# Shaping a nanobody against a PAS domain-containing protein

The target is a PAS domain-containing protein from Alphaproteobacteria, and the sequence used here may be a single domain of it.

Target sequence: MDAAALDTLPFGVIGLDAAGLVDVYSAVEARYAGLKPETVMGRHFFTAVAPCMNNALVAGRFDGEPELDVVIDYVLTFRMRPTRVAVRLIQNPDVPRRYILIQR

The site combines a stretch near the target's amino terminus with several strands, and offers mostly nonpolar side chains alongside an arginine and an aspartate. The binder is a nanobody of 118 residues.

Starting design: EVQLVESGGGLVQPGGSLRLSCAASGFTLLLYSMSWVRQAPGKGLEWIGRIELFEPTKYNPSLKSLVTISRDNSKNTLYLQMNSLRAEDTATYYCARHSLGGDRFDYWGQGTTVTVSS

Here is the predicted structure of the unmutated complex.
């Protein structure tokens, strides 16, 4: 799936490689986060891009569950603007990429 | 090119179980809602269930106790597990991808045939 197809999806798409570096960042997510994809690509997601999600509810799920596909209710506290969202966390031990999908 | 290829159909005895597969290519399966649909000989289409993105899987209430839909994201493959099969479950089974923002299907597989007969 190319970047143009990802940008048609009505929810945010974040893909992380095995090292936790951003390798997918859809235009929908960039718009809501107030970031440009080129400033996010290749950076470590949980320490450099979104440290507010570096917690037991999000980052911790990836650490503890090698096979993961769950939806959680979450409050994004980005820039002091709490927003209730649905977050889908996806990883599989046979695939190096992890996905974080955000529906606002 | 988007393709959906169903497999795993065949002849089973009443009371048996069968798992159907739907191999997706040309798109990332986990980013789309997907359905299983079946058509018995001489009948219309019957929706079986839909695996969602942000909500639990939904099932046709008449089939809910007999079927389970799952996906394997590493294989880009959708599954339909069917148990306690009966003669009336004889049908061609299709997987279909939902269009974005709607209930329409934009891509279908060619189907796999299940025959339940002693």
């Amino acid at each position: 799936m190319d970047a143009a197809a990802l940008d048609t999806l009505p929810f945010g798409v974040i893909g992380l490689d095995a090292a936790g570096l951003v390798d997918v960042y859809s235009a929908v997510e960039a718009r809501y986060a107030g970031l440009k994809p080129e400033t996010v690509m290749g950076r470590h997601f949980f320490t450099a891009v979104a440290p507010c999600m570096n917690n037991a509810l999000v980052a911790g799920r990836f650490d503890g569950e090698p096979e993961l596909d769950v939806v959680i209710d979450y409050v994004l506290t980005f820039r002091m603007r709490p927003t209730r969202v649905a977050v889908r966390l996806i990883q599989n031990p046979d695939v190096p990429r992890r996905y974080i999908l955000i529906q606002r | 090119e988007v393709q959906l290829v169903e497999s795993g159909g065949g002849l089973v005895q009443p009371g048996g179980s069968l798992r159907l597969s739907c191999a997706a290519s040309g798109f990332t399966l986990l980013l789309y809602s997907m359905s299983w649909v079946r058509q018995a000989p001489g009948k219309g289409l019957e929706w079986i269930g839909r695996i969602e993105l942000f909500e639990p899987t939904k099932y046709n209430p008449s089939l809910k106790s007999l079927v389970t839909i799952s996906r394997d994201n590493s294989k880009n493959t959708l599954y339909l597990q069917m148990n306690s099969l009966r003669a009336e479950d004889t049908a061609t089974y299709y997987c279909a991808r939902h269009s974005l923002g709607g209930d329409r299907f934009d891509y279908w597989g060619q189907g796999t045939t299940v025959t339940v007969s002693s």

Residues are numbered sequentially along each chain, not by an antibody scheme. At the start, the binder's CDR1 loop sets Leu30, Leu31 and Tyr32 against the target, CDR2 contributes Leu53 and Phe54, and CDR3 adds Leu100. Each trial makes one edit to the best design so far and is compared with it. All structures and changes in binding are computed rather than measured.

## The CDR1 and CDR2 contacts

Trial 1 changes threonine 28 to isoleucine in CDR1, and predicted affinity increases. Threonine only grazes the target's Met1 and Tyr99, whereas isoleucine rests against Met1. Both side chains branch at the beta carbon, but isoleucine has no hydroxyl and probably makes a better partner for the nonpolar methionine. A backbone hydrogen bond to target Arg88 also shifts from binder Leu30 to Leu53. The edit is kept.

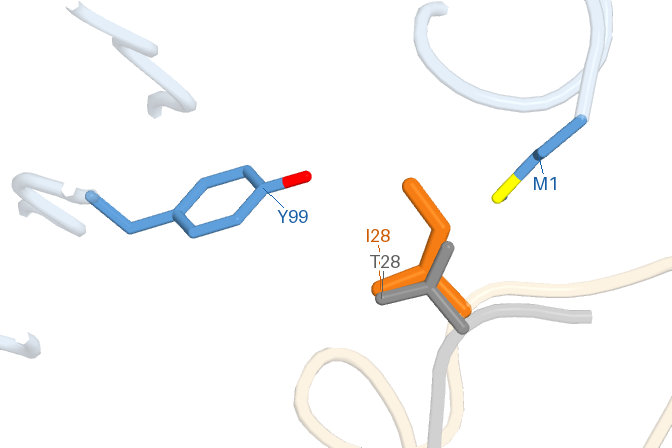
Threonine 28 to isoleucine, with the old side chain in gray, the new one in orange and target residues Met1 and Tyr99 in blue. Only one of the repeated predictions is pictured each time, with dashes for its possible hydrogen bonds; the text follows the consensus of the predictions, so the two can differ.

In trial 2, leucine 53 to valine in CDR2 is predicted to be beneficial. The shorter side chain still touches target Phe11, and the backbone still bonds to target Arg88. Elsewhere, binder Leu30 regains its hydrogen bond to Arg88, and framework Asn73 forms one to target Asp69. Valine may let the neighboring loops settle more comfortably, and it is carried forward.

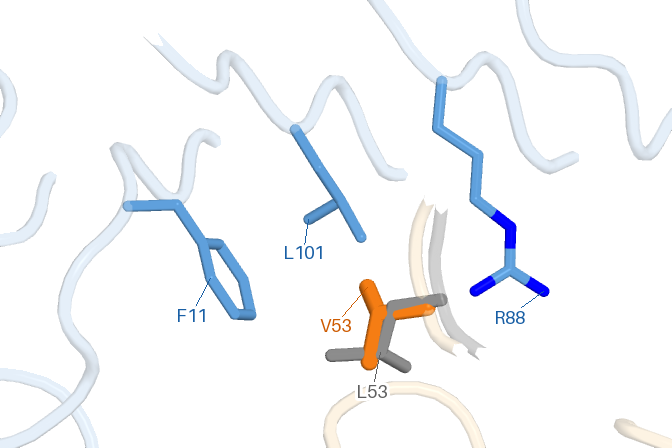
Leucine 53 to valine, with target Phe11, Arg88 and Leu101.

Trial 3 changes phenylalanine 54 to tyrosine, also in CDR2, and computed binding goes down sharply. Phenylalanine lies among the target's Phe11, Ala86, Arg88, Leu101, Ile102 and Gln103, while the tyrosine variant cannot be placed reliably on the target. A plausible reading is that this pocket has neither room nor a hydrogen-bonding partner for the added hydroxyl. Phe54 stays.

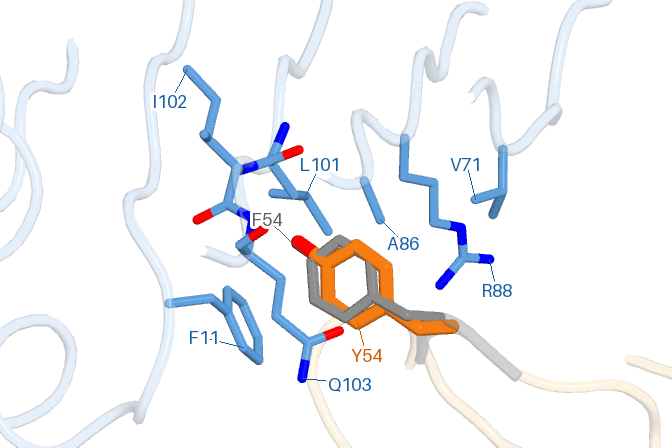
Phenylalanine 54 to tyrosine, among target residues including Phe11, Ala86 and Leu101.

With leucine 31 to tyrosine in CDR1, the design in trial 4 is predicted to bind far worse. Leucine touches target Met1, Leu9 and Leu101. Tyrosine gives up Met1 and reaches Leu6, Val13 and Tyr99, while binder Tyr32 loses its contact with target Leu9 and binder Leu100 gains one. The bulky, partly polar ring may disturb a close fit, so touching more residues need not mean fitting better. Leu31 is retained.

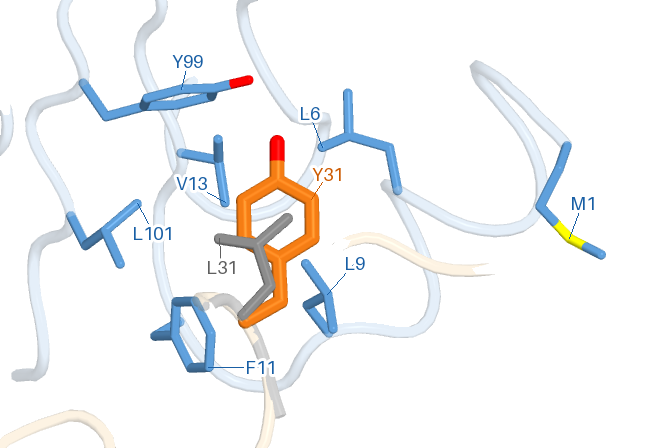
Leucine 31 to tyrosine, with target residues including Met1, Leu6, Leu9, Val13 and Leu101.

Trial 5 changes leucine 30 to arginine in CDR1, and predicted affinity falls steeply. Leucine lies against target Ile90 and Tyr99, with its backbone bonded to Arg88. The variant yields no trustworthy model of the complex. Arginine probably suits those nonpolar contacts poorly, and it would bring a positive charge near Arg88. The edit is dropped.

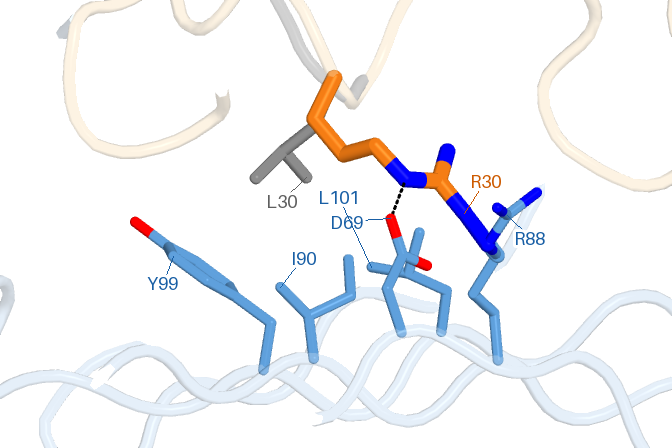
Leucine 30 to arginine, with target Asp69, Arg88, Ile90, Tyr99 and Leu101.

Isoleucine 28 to valine, in trial 6, is predicted to be neutral. Either residue meets target Met1, which suggests that the extra carbon of isoleucine adds little. The best design so far keeps Ile28.

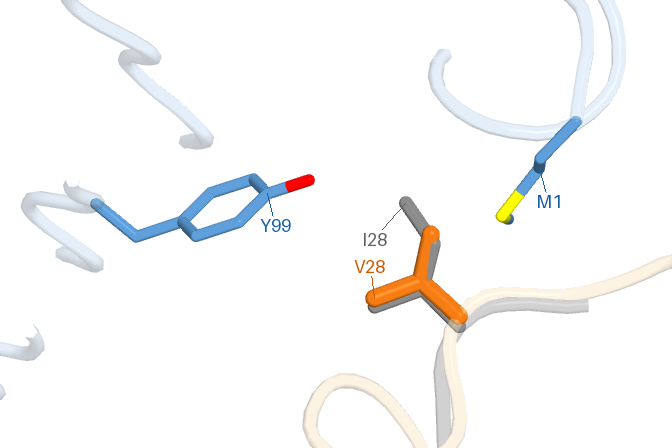
Isoleucine 28 to valine, beside target Met1 and Tyr99.

Trial 7 changes phenylalanine 54 to valine, and predicted affinity decreases greatly. No dependable binding arrangement emerges. Valine is nonpolar, but probably too short to span the space that the ring fills between target Phe11 and the strands. Phenylalanine remains.

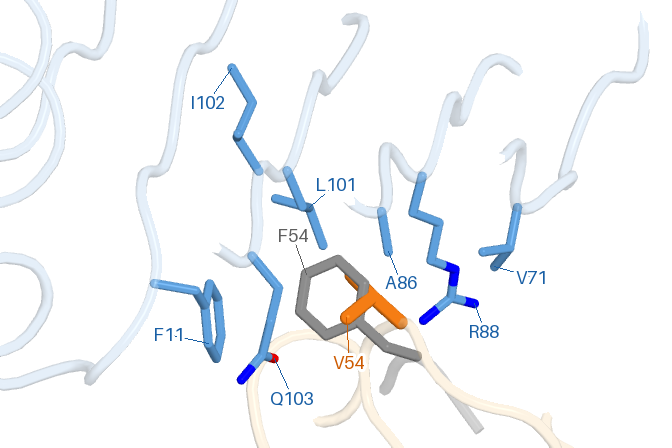
Phenylalanine 54 to valine, with target residues including Phe11, Arg88 and Leu101.

## The rim and the surface around target Arg88

In trial 8, the edit is phenylalanine 27 to isoleucine in CDR1, and computed binding goes up. Both residues make only glancing contact with target Met1, so the contacts do not explain the gain. An effect on the shape of the loop is possible. Ile27 joins Ile28 and Val53 in the best design so far.

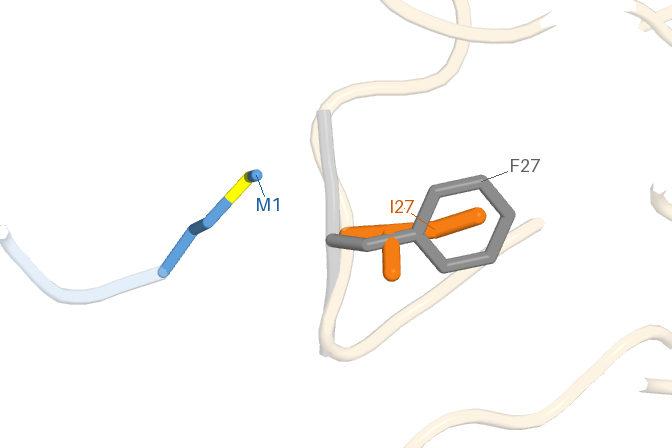
Phenylalanine 27 to isoleucine, near target Met1.

Leucine 30 to tryptophan, in trial 9, is predicted to be deleterious. Tryptophan preserves the contacts with target Arg88, Ile90 and Tyr99 and adds Leu101, while binder Leu31 gains target Phe11. No lost contact accounts for the result, though the large indole ring may fit with some strain. Leu30 stays.

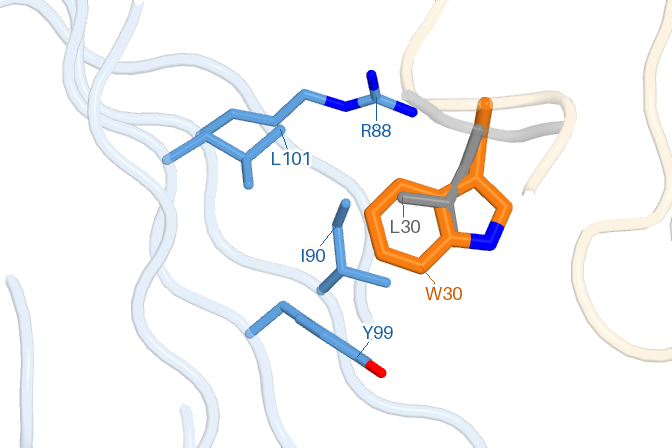
Leucine 30 to tryptophan, with target Arg88, Ile90, Tyr99 and Leu101.

Trial 10 changes glutamate 52 to tyrosine in CDR2, and predicted affinity falls. Each side chain is at the very edge of contact with target Arg88, so direct contacts offer little explanation. Glutamate may supply a longer-range attraction to the arginine that uncharged tyrosine lacks. Glu52 is retained.

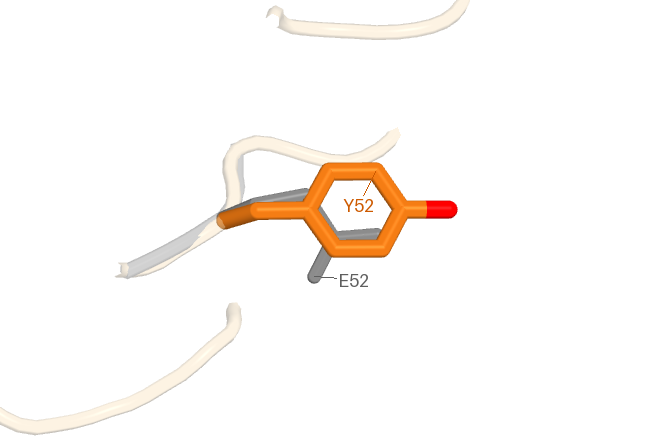
Glutamate 52 to tyrosine, with no target residue close enough to be drawn.

Trial 11 returns to isoleucine 28 to valine, now beside Ile27, and computed binding is essentially unchanged. The contact with target Met1 again survives, so the two side chains appear interchangeable with either neighbor. Ile28 remains in place.

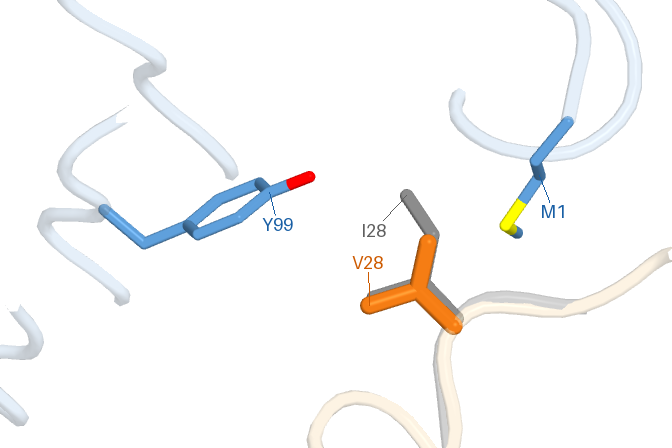
Isoleucine 28 to valine, shown with target Met1 and Tyr99.

## The target's strands and amino terminus

Trial 12 repeats phenylalanine 54 to valine in the design carrying Ile27, and the variant is predicted to bind far worse. As before, its position on the target is uncertain. The change in CDR1 evidently cannot make up for removing the ring from its pocket, and the edit is discarded.

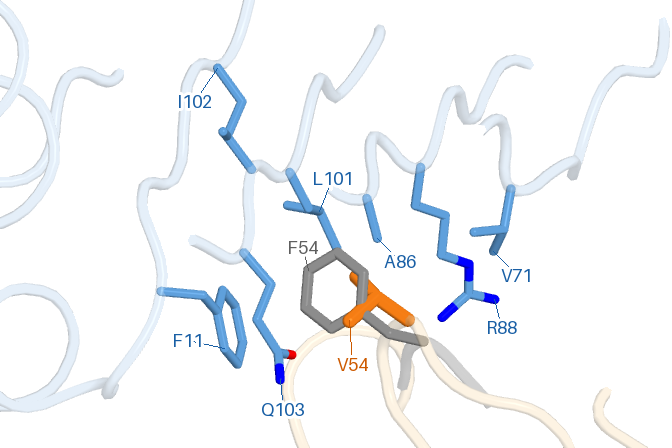
Phenylalanine 54 to valine, among target residues including Phe11, Ala86 and Gln103.

Trial 13 changes phenylalanine 54 to aspartate, and predicted affinity decreases sharply. The complex cannot be modelled with confidence. Although target Arg88 is nearby, aspartate would probably leave much of the pocket empty, and stripping water from a carboxylate in nonpolar surroundings is costly. Phe54 is kept.

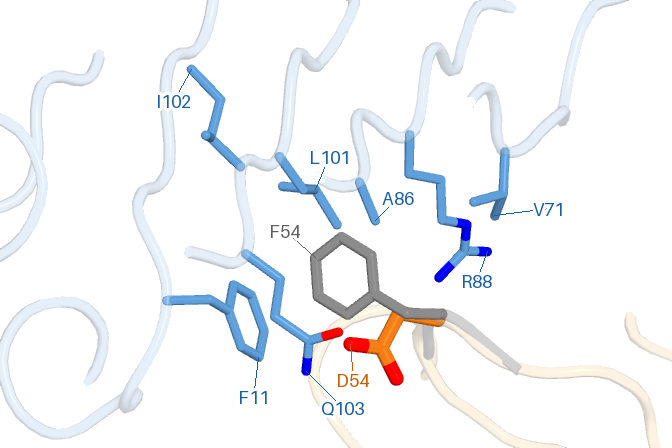
Phenylalanine 54 to aspartate, laid onto the earlier design's pose, with target residues including Phe11, Arg88 and Leu101.

With leucine 30 to aspartate in trial 14, computed binding goes down. Aspartate keeps the backbone hydrogen bond and forms a salt bridge with target Arg88, but gives up leucine's contacts with Ile90 and Tyr99 and approaches the negatively charged Asp69. In the binder's framework, Arg71 loses its salt bridge to Asp69, and Asn73 trades its hydrogen bond to Asp69 for a contact with Ile90. The new charge pair apparently does not repay these costs, so leucine stays.

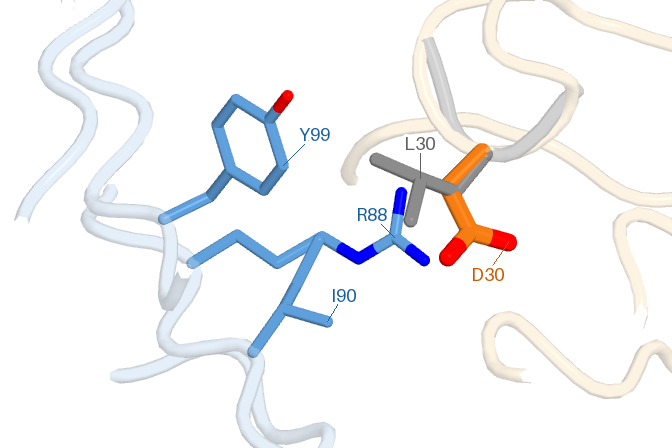
Leucine 30 to aspartate, with target Arg88, Ile90 and Tyr99.

Phenylalanine 54 to threonine, in trial 15, is predicted to be strongly deleterious. This variant also lacks a reliable placement. Threonine resembles valine in size and adds a hydroxyl, so it is unlikely to replace the ring's broad nonpolar contact. The edit is not kept.

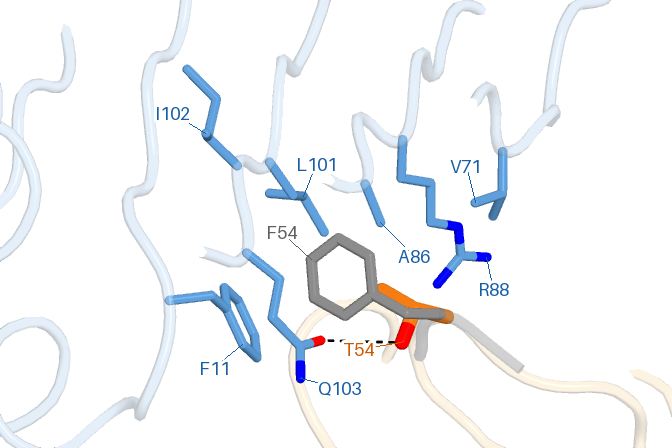
Phenylalanine 54 to threonine, with target residues including Phe11, Leu101 and Ile102.

Trial 16 changes isoleucine 28 to tyrosine, and the design is predicted to bind worse. Tyrosine still meets target Met1, but the salt bridge from binder Arg71 to target Asp69 disappears. The larger side chain may shift the binder enough to disturb that pair. Ile28 is retained.

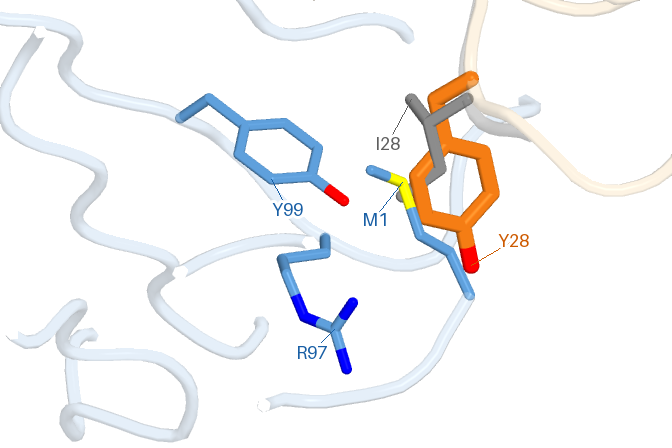
Isoleucine 28 to tyrosine, with target Met1, Arg97 and Tyr99.

## The interface as a whole

The best design overall comes from trial 8. It combines phenylalanine 27 to isoleucine, threonine 28 to isoleucine and leucine 53 to valine. It is predicted to bind far better than the start, and its interface is modelled with confidence.

Final design: EVQLVESGGGLVQPGGSLRLSCAASGIILLLYSMSWVRQAPGKGLEWIGRIEVFEPTKYNPSLKSLVTISRDNSKNTLYLQMNSLRAEDTATYYCARHSLGGDRFDYWGQGTTVTVSS

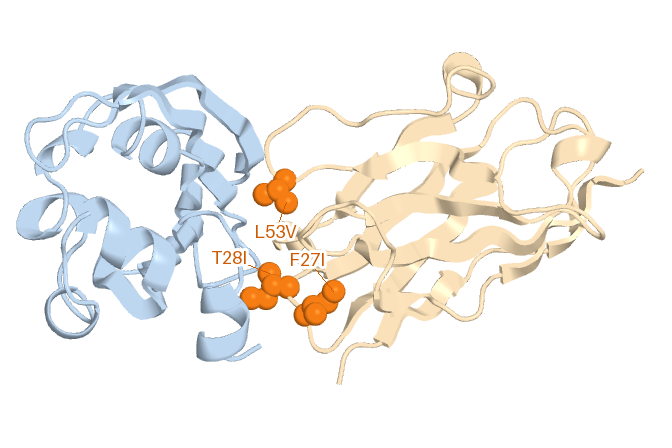
The whole final complex, with the target in pale blue, the binder in pale orange and the side chains that differ from the start as orange spheres.

The predictions favor a nonpolar center of closely matched shape, carried by binder positions 54, 30 and 31. Phenylalanine suits position 54, between target Phe11 and the strands, where tyrosine, valine, threonine and aspartate all greatly lower predicted affinity. Leucine is favored over charged residues or tryptophan at 30, against target Ile90 and Tyr99, and over tyrosine at 31, against target Met1, Leu9 and Leu101.

Around this center, the predictions favor compact, branched, nonpolar side chains: isoleucine at 27, isoleucine or valine at 28, and valine at 53. Glutamate is preferred to tyrosine at 52. The modelled interface also includes backbone hydrogen bonds from positions 30 and 53 to target Arg88, links from Arg71 and Asn73 to target Asp69, and contacts from Tyr32 and Leu100 near the target's amino terminus, although no trial tests these alone. The changes to avoid, by these predictions, are shrinking the ring at 54, bringing charges or hydroxyls into the nonpolar center, and putting large aromatic residues at 28, 30 or 31.